# Design review: an antibody Fv against a fatty acid kinase subunit A-like middle domain-containing protein

## The starting interface

The starting design is an antibody Fv modelled against an acidic surface of a fatty acid kinase subunit A-like middle domain-containing protein from Bacillota. All structures and binding changes described here come from computation, not from laboratory measurement.

Target sequence, possibly one domain of the protein: MLEFKYDTQLLIEGEDLDEDVISRYFTENFKGDCLLAVGDEELIKIHFHTNEPWKVLEYCATLGEIYDIVVEDMDRQSRGLKG

Starting design: VH: EVQLVQSGAEVKKPGSSVKVSCKASGGTFSYYAISWVRQAPGQGLEWMGGIYILFGVTNYAQKFQGRVTITADESTSTAYMELSSLRSEDTAVYYCARKGLSSSPEYSISWGQGTLVTVSS VL: NFMLTQPHSVSESPGKTVTISCTRSSGSISRRFVYWYQQRPGSAPTTVIYRDDERPSGVPDRFSGSIDSSSNSASLTISGLKTEDEADYYCQSSASSRNLKVFGGGTKLTVL

Predicted structure:
């Protein structure tokens, strides 16, 4: 049983992106683990394990254009099912 | 400090291809955004394209779309730019330039020494 | 896309101050960082200003960068001009939609 089942990954393309601001927002506003927020002012990669990936996607969409979005249910994968 | 060392000068015929290398030392190669910039004789700097190595994301100037391919090899810390269907107008010095990602303590851009590519018949 | 317009050339005497402008044709100059490069004859470019107004290690504090949102322009200011400052100077910024980079046309600085 995974504590946070959705493996959530995406790219954010935008302006004035700040990985430290984004990381803090994730830490303060979302429950999850394995946070990766890395990039520069124009492109940031997000990786995060959470049970509420829709909240993550909604926030990231306010920052810029989101794409390369992958959300996989790791709990289903651990049972031999498609995530 | 990060240093960028490029491959040596090349003389090419029209219609052929050239592949220029840019080897980085110092820092963490995965965290670089590498740009390729050229300068024709007596002209200014012209951006061709770039790669975010960690993400594998490439972007190309529209002028070069379809002729330029930018790649990276993390095992050798080397970026490559390949330009195909060469014309005499492609005679230029080709530079690589590195920018660190925002997690790096310094965001300044470092430049390679340049690679002269001469296209002549 | 957009253009960055620089004066073709500027000149000034040693010890004086020069300002090189870089005007953006569309989109706001203040929404994307501006970088400035120095290129001495026969040499690769080097960075003298990054992220609008920051100097890399080793660049003298007489080099400064600024942004003027009202004229949609960036400026490179070099005070206490020295003969070794004679070079071509390029500004650079980016477009938002594809992270495309654009260089200004370059400015030849002559120190006489």
């Amino acid at each position: 049983m995974l504590e946070f089942k959705y493996d959530t990954q995406l790219l954010i393309e935008g302006e004035d992106l700040d990985e430290d601001v984004i990381s803090r927002y994730f830490t303060e506003n979302f429950k999850g683990d394995c946070l990766l927020a890395v990039g520069d002012e124009e492109l940031i990669k997000i990786h995060f394990h959470t049970n509420e990936p829709w909240k993550v996607l909604e926030y990231c969409a306010t920052l810029g254009e989101i794409y390369d979005i992958v959300v996989e249910d790791m709990d289903r994968q651990s049972r031999g099912l498609k995530g | 400090e990060v240093q960028l060392v490029q491959s040596g000068a090349e003389v090419k015929k029209p219609g052929s291809s050239v592949k220029v290398s840019c080897k980085a030392s110092g820092g963490t190669f995965s965290y670089y955004a590498i740009s390729w910039v050229r300068q024709a004789p007596g002209q200014g700097l012209e951006w061709m394209g770039g790669i975010y190595i960690l993400f594998g994301v490439t972007n190309y100037a529209q002028k070069f779309q379809g002729r330029v391919t930018i790649t990276a090899d993390e095992s050798t810390s080397t970026a490559y730019m390949e330009l195909s269907s060469l014309r005499s107008e492609d005679t230029a010095v080709y530079y690589c330039a590195r920018k660190g990602l925002s997690s790096s303590p310094e965001y300044s851009i470092s430049w390679g020494q340049g690679t002269l590519v001469t296209v002549s018949s | 896309n957009f253009m960055l317009t620089q004066p073709h050339s500027v000149s000034e005497s040693p010890g004086k101050t020069v300002t090189i402008s870089c005007t953006r044709s569309s989109g706001s100059i203040s929404r994307r960082f501006v970088y400035w490069y120095q290129q001495r004859p026969g040499s690769a470019p080097t960075t003298v200003i990054y992220r609008d107004d920051e100097r890399p290690s080793g660049v003298p504090d007489r080099f400064s960068g600024s942004i003027d949102s009202s004229s949609n322009s960036a400026s490179l200011t070099i005070s206490g001009l020295k003969t070794e400052d004679e070079a071509d100077y390029y500004c650079q910024s980016s477009a938002s939609s594809r992270n495309l980079k654009v260089f200004g046309g370059g400015t030849k600085l002559t120190v006489l």

Binder residues carry H: for the heavy chain or L: for the light chain, and target residues have no prefix. Numbering is sequential along each chain.

The heavy chain sits on the target's strands. H:F55 covers L11, V38, L43 and K45, while H:Y52 and H:V57 also meet L43. H:K99 forms salt bridges with D40 and E41, and the H:S103 backbone hydrogen-bonds to E19 in a helix. The light chain mainly faces acidic loops, pairing L:R31 and L:R32 with E15, and L:R32 and L:K101 with E42.

## The strand from V38 to D40

Trial 1 makes the substitution H:L101->F in CDR-H3, where the leucine rests against G39. Computed binding goes up, and the variant becomes the current lead. The phenylalanine touches V38 as well as G39, and H:S103 gains a further hydrogen bond to E19. Glycine leaves the strand's backbone exposed, and a flat ring probably covers that surface better than a branched side chain.

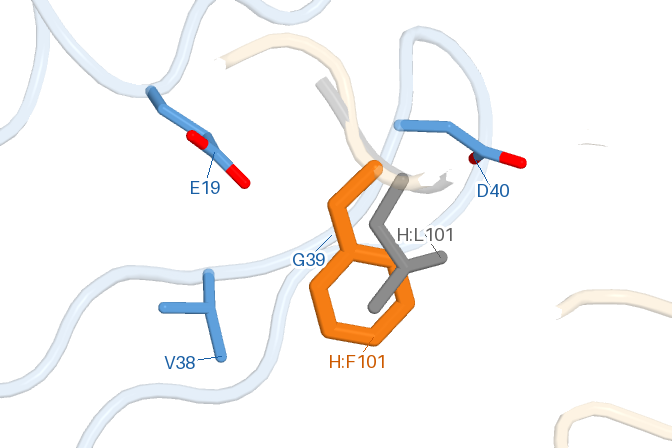
H:L101->F near V38 and G39, with the old side chain gray, the new one orange and target residues blue. In every panel, a dashed line is a polar contact in that particular model; the description keeps to bonds found in a majority of the models.

Trial 2 tests H:Y52->R in CDR-H2. The tyrosine hydrogen-bonds to D40 and lies against both D40 and L43. The predicted effect is strongly negative, and the binder can no longer be placed reliably. Although arginine could in principle pair with D40, charge seems a poor replacement for a rigid ring that combines packing with a hydrogen bond.

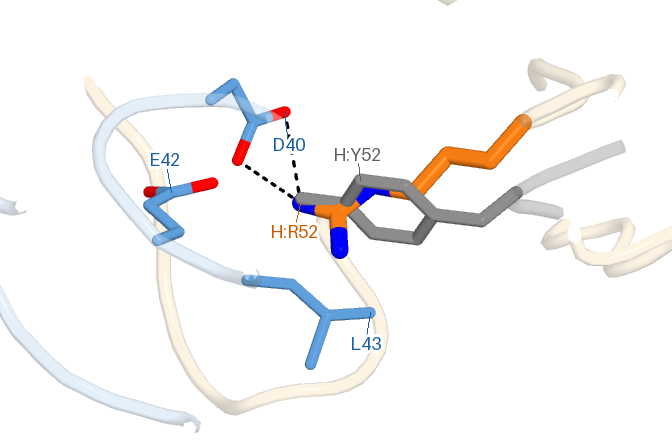
H:Y52->R with target D40, E42 and L43.

Trial 3 combines H:Y52->R with H:Y107->R and L:Y35->R. In the current lead, the first tyrosine contacts D40 and L43, and the other two hydrogen-bond to E41. This variant ranks far lower and yields no dependable structure of the complex. H:Y52->R caused a large drop alone, so the effect of its companions is unknown.

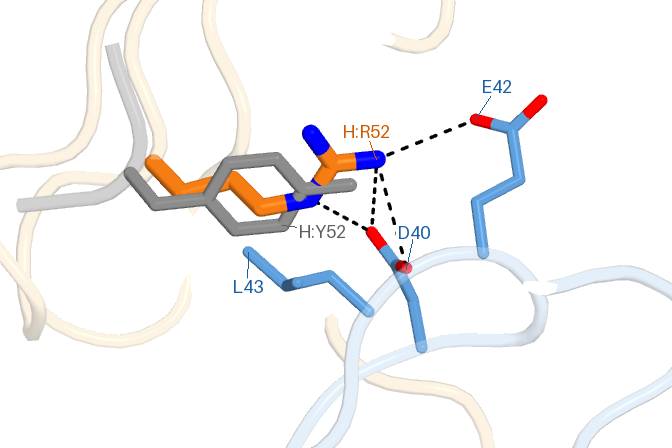
H:Y52->R from trial 3, beside D40, E42 and L43.

## The acidic loops and neighbouring strands

Trial 4 brings together H:F101->I, L:R31->K and L:R32->K. The phenylalanine covers V38 and G39, both arginines pair with E15, and L:R32 also reaches E42. The set is predicted to be very damaging, leaving the binding geometry uncertain. Charge is conserved, so the cause may be the lost ring, the loss of arginine's reach and hydrogen-bonding geometry, or both.

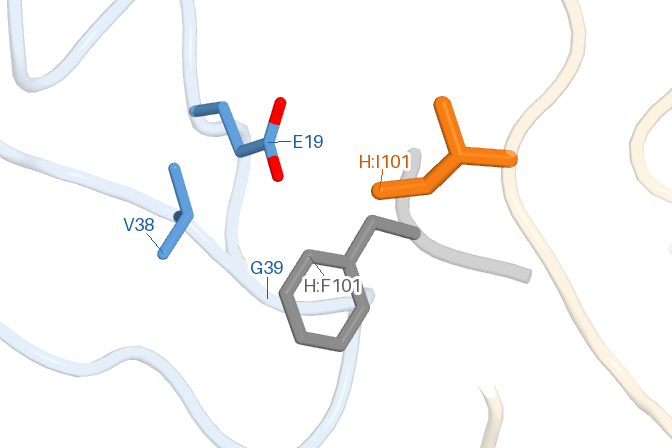
H:F101->I near E19, V38 and G39, with the variant laid onto the earlier design's pose.

Trial 5 applies L:R31->G, L:R32->K and L:S94->K, replacing the same arginines and a serine that hydrogen-bonds to E42. Computed binding goes down. The binder sits differently, with L:K32 paired to D18, L:K94 paired to D18 and D20, and L:G31 lacking a consistent partner. On so acidic a target, lysines can apparently find other carboxylates without making up for the original contacts.

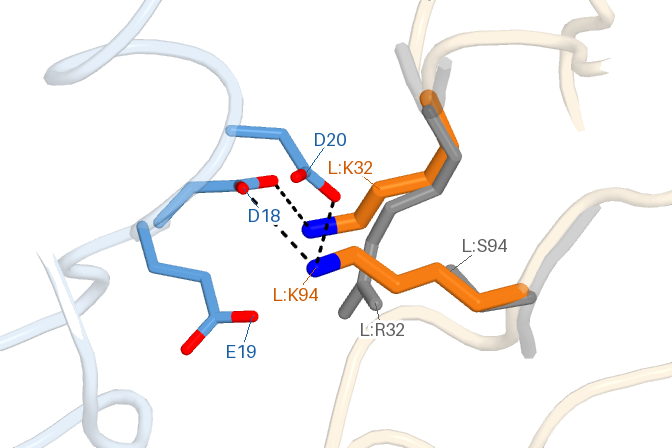
L:R32->K and L:S94->K near D18, E19 and D20, with the old binder laid onto the new pose.

Trial 6 makes H:Y52->A, H:S103->T and L:R98->P. H:Y52 contacts D40 and L43, H:S103 hydrogen-bonds to E19, and the L:R98 backbone bonds to E13. Together the substitutions are expected to hurt badly, and no trustworthy pose emerges. Alanine removes the ring, threonine adds a branch and proline constrains the backbone, so any of them could contribute.

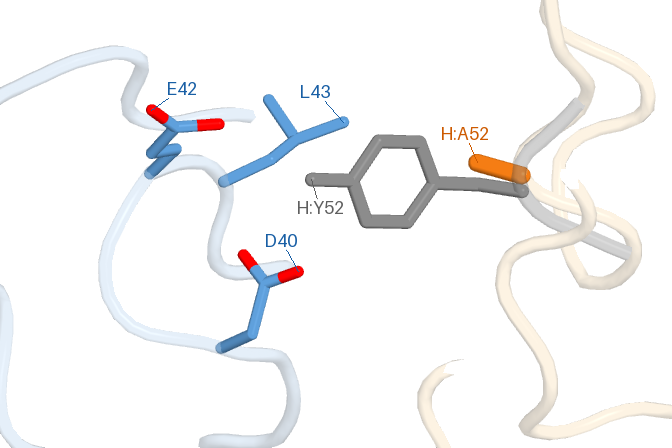
H:Y52->A near D40, E42 and L43, with the variant laid onto the earlier design's pose.

## The surface around V38 and G39

Trial 7 tests H:S102->Y. In the current lead, this serine touches E19 and hydrogen-bonds to the G39 backbone through both its own backbone and its hydroxyl. Computed binding falls sharply, and the new contacts cannot be read with confidence. A residue this close to the target's main chain probably has no room for a large ring.

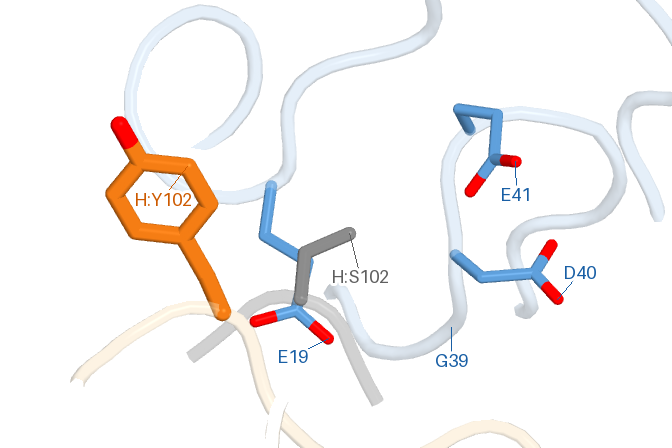
H:S102->Y with target E19, G39, D40 and E41.

In trial 8, H:F55->W enlarges the ring that spans L11, V38, L43 and K45. The variant ranks lower. Tryptophan keeps V38 and K45 but loses both leucines, and H:S102 no longer rests against E19. The patch appears to fit a phenyl ring better than the bulkier indole.

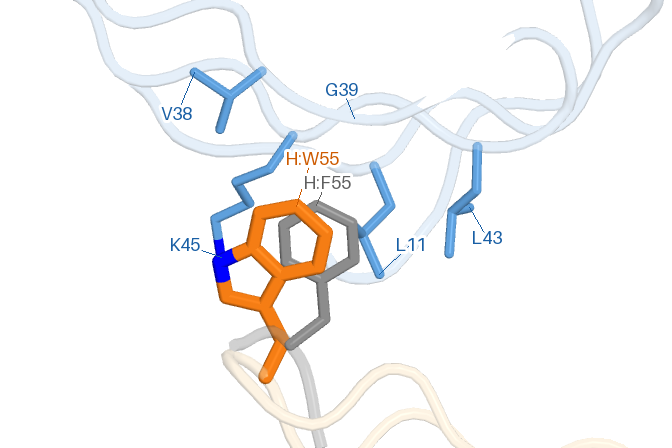
H:F55->W among L11, V38, L43 and K45.

Trial 9 combines H:F101->L, H:Y107->H and L:R98->G. The old residues respectively cover V38 and G39, hydrogen-bond to E41, and make a backbone bond to E13. The predicted effect is negative. Leucine only grazes G39 and D40, histidine has no lasting contact, and H:S103 loses its bonds to E19, although glycine preserves the bond to E13. Reversing trial 1 is a likely contributor, but the other substitutions may share the cost.

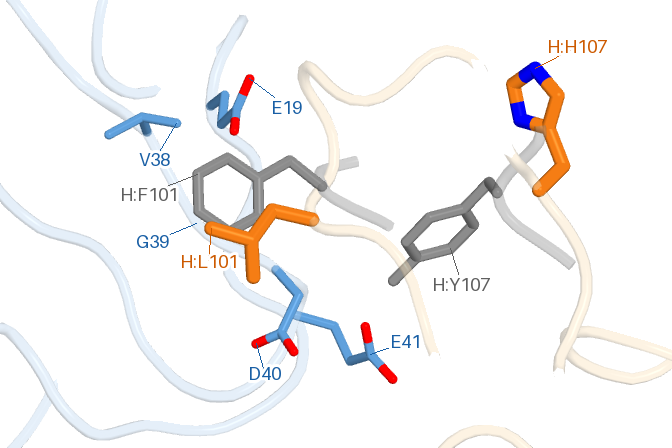
H:F101->L and H:Y107->H with target E19, V38, G39, D40 and E41.

## CDR-L1 and the heavy-chain aromatic contacts

Trial 10 makes L:F33->K, at a phenylalanine that lies against D16 and E41 in the current lead. The substitution is predicted to be advantageous and is carried forward alongside H:F101. Lysine keeps the contact with E41 and forms a salt bridge with D16. A flexible, positively charged side chain probably suits these acidic neighbours better than a nonpolar ring.

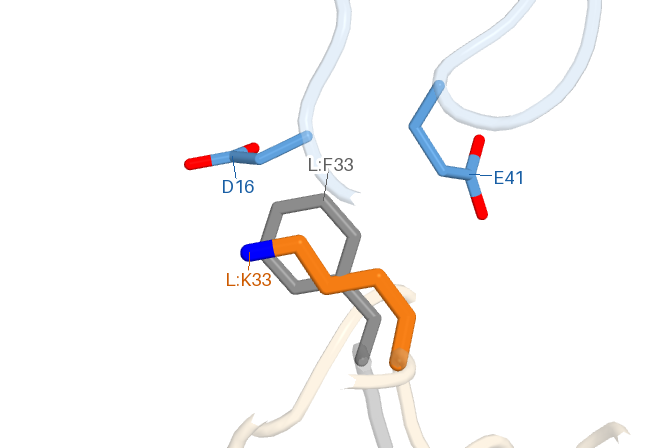
L:F33->K with target D16 and E41.

Trial 11 applies H:F101->N, H:S102->E and L:R98->Y. The heavy-chain pair contacts V38, G39 and E19, whereas L:R98 now only brushes E13. The variant ranks far below the current lead, with no reliable placement on the target. Losing the ring and putting a carboxylate near E19 are plausible causes, though neither is tested alone.

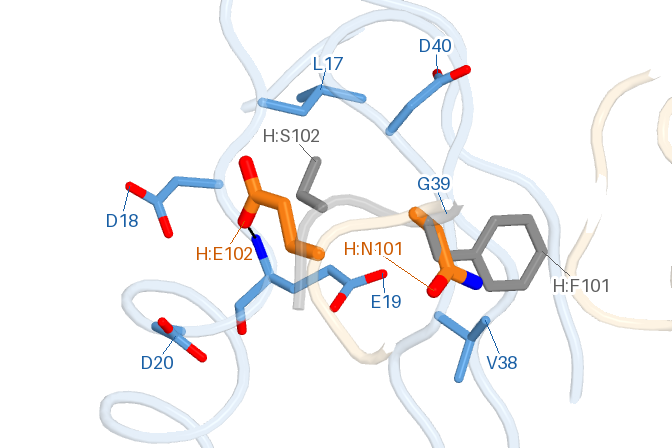
H:S102->E and H:F101->N with target residues including E19, V38, G39 and D40.

Trial 12 tests L:R31->Y, replacing an arginine that lies along E15 and forms a salt bridge with it. The substitution is predicted to be tolerated, ranking about the same, and the current lead stays. Tyrosine still touches E15, which suggests that the salt bridge adds little or that the ring compensates for it.

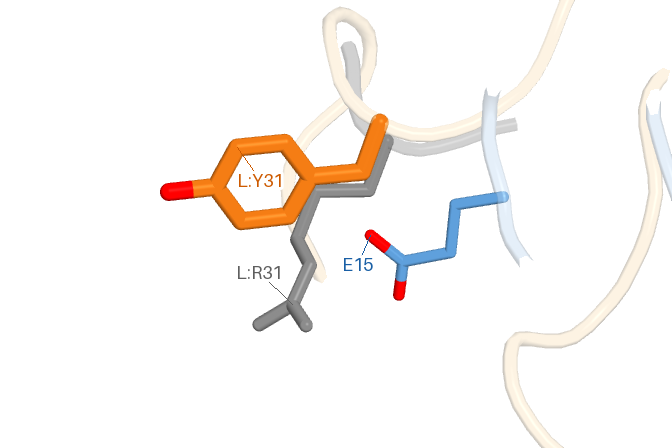
L:R31->Y beside target E15.

In trial 13, H:F101->W changes the ring over V38 and G39. It is expected to hurt binding. Tryptophan touches the same residues, so the contacts do not explain the drop.

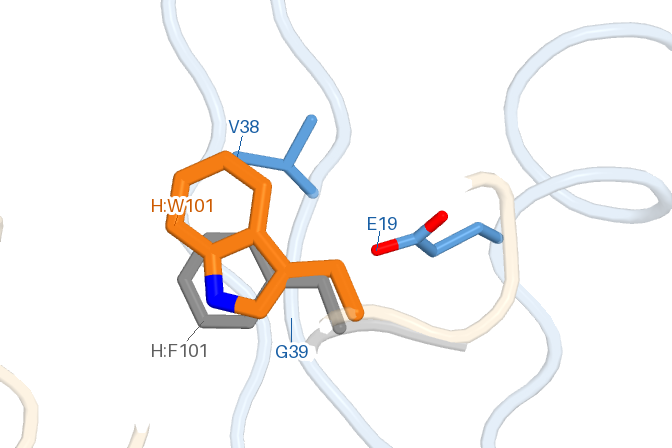
H:F101->W with target E19, V38 and G39.

Trial 14 joins H:F55->N, L:R32->L and L:Y35->R. H:F55 covers L11, V38, L43 and K45, L:R32 touches E15 and pairs with E42, and L:Y35 hydrogen-bonds to E41. Computed binding drops steeply, and the arrangement of the complex is uncertain. Hydrophobic packing, a salt bridge and a hydrogen bond are all at stake, so no single substitution can be blamed.

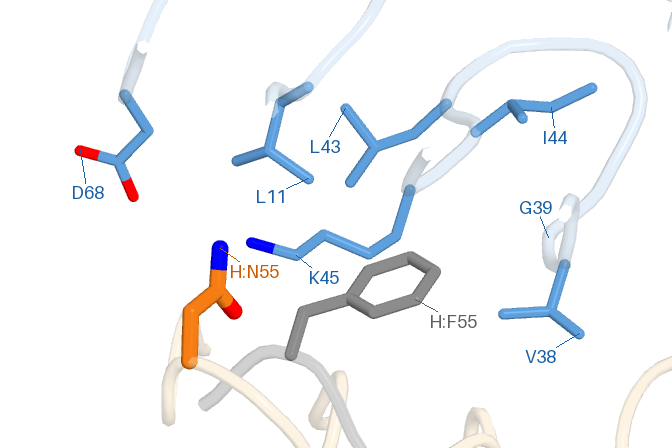
H:F55->N with target residues including L11, V38, L43 and K45.

## The light chain at E13 and E15

Trial 15 makes H:Y107->R, L:R98->S and L:N99->R. In the current lead, H:Y107 has no persistent target contact, L:R98 skims E13, and L:N99 touches and hydrogen-bonds to E13. The predicted effect is positive, and all three substitutions enter the current lead. L:R99 forms a salt bridge with E13 and lies against E13, E42 and L43, while the other two positions gain no contacts. That makes L:R99 the likeliest source of the gain, although no variant isolates it.

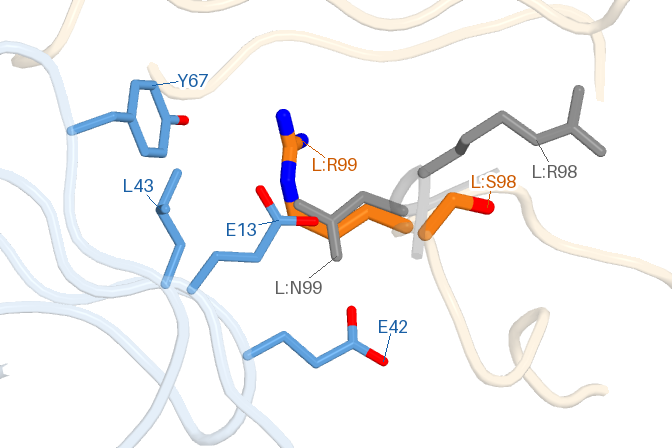
L:N99->R and L:R98->S with target E13, E42, L43 and Y67.

Trial 16 tests L:R31->N, again at the arginine paired with E15. Computed binding is essentially unchanged, so arginine is retained. Asparagine keeps contact with E15 without a salt bridge. Since tyrosine behaves similarly, charge at this position appears dispensable.

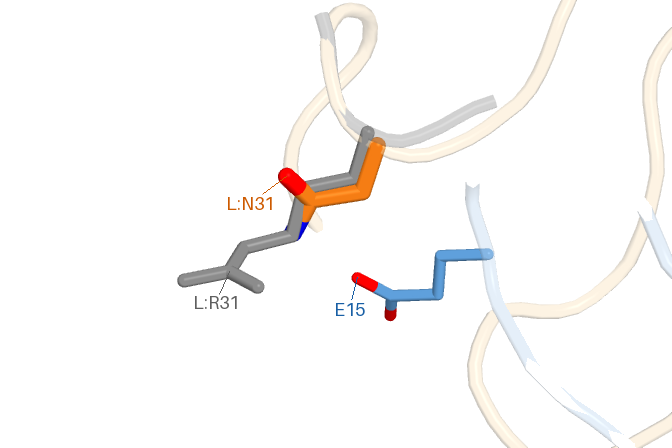
L:R31->N beside target E15.

## The interface as a whole

The best design overall comes from trial 15 and ranks far higher than the start in predicted binding, with a confidently modelled interface. It carries H:L101->F, H:Y107->R, L:F33->K, L:R98->S and L:N99->R.

Final design: VH: EVQLVQSGAEVKKPGSSVKVSCKASGGTFSYYAISWVRQAPGQGLEWMGGIYILFGVTNYAQKFQGRVTITADESTSTAYMELSSLRSEDTAVYYCARKGFSSSPERSISWGQGTLVTVSS VL: NFMLTQPHSVSESPGKTVTISCTRSSGSISRRKVYWYQQRPGSAPTTVIYRDDERPSGVPDRFSGSIDSSSNSASLTISGLKTEDEADYYCQSSASSSRLKVFGGGTKLTVL

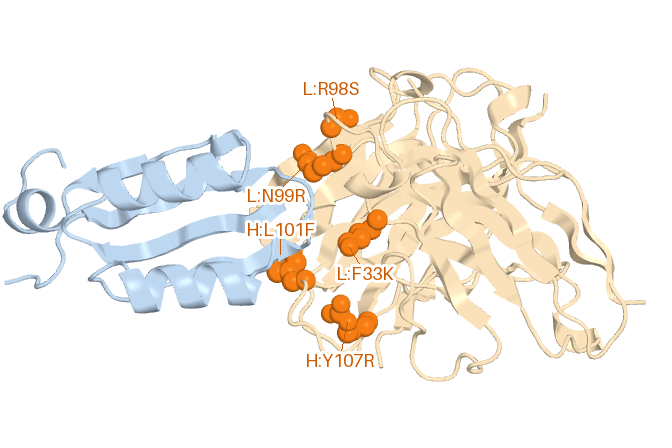
The whole final complex, with the target pale blue, the binder pale orange and side chains that differ from the start as orange spheres.

On the target's strands, the predictions favor closely fitted side chains: tyrosine at H:52 against D40 and L43, phenylalanine at H:55 over the L11 and V38 patch, and phenylalanine at H:101 over V38 and G39. They also favor keeping the small H:S102 bonded to the G39 backbone, with H:S103 beside it holding E19.

Among the acidic residues, the predictions favor well-placed positive charge: lysine at L:33 for D16 and probably arginine at L:99 for E13. The best model also surrounds D40, E41 and E42 with salt bridges from H:K99, L:R32, L:R51 and L:K101 and hydrogen bonds from L:Y35 and L:S94, though none of these is tested alone. L:31 accepts neutral tyrosine or asparagine.

The predictions argue against tryptophan at H:55 or H:101, a bulky ring at H:102, and trading H:Y52 for arginine simply because the target is acidic.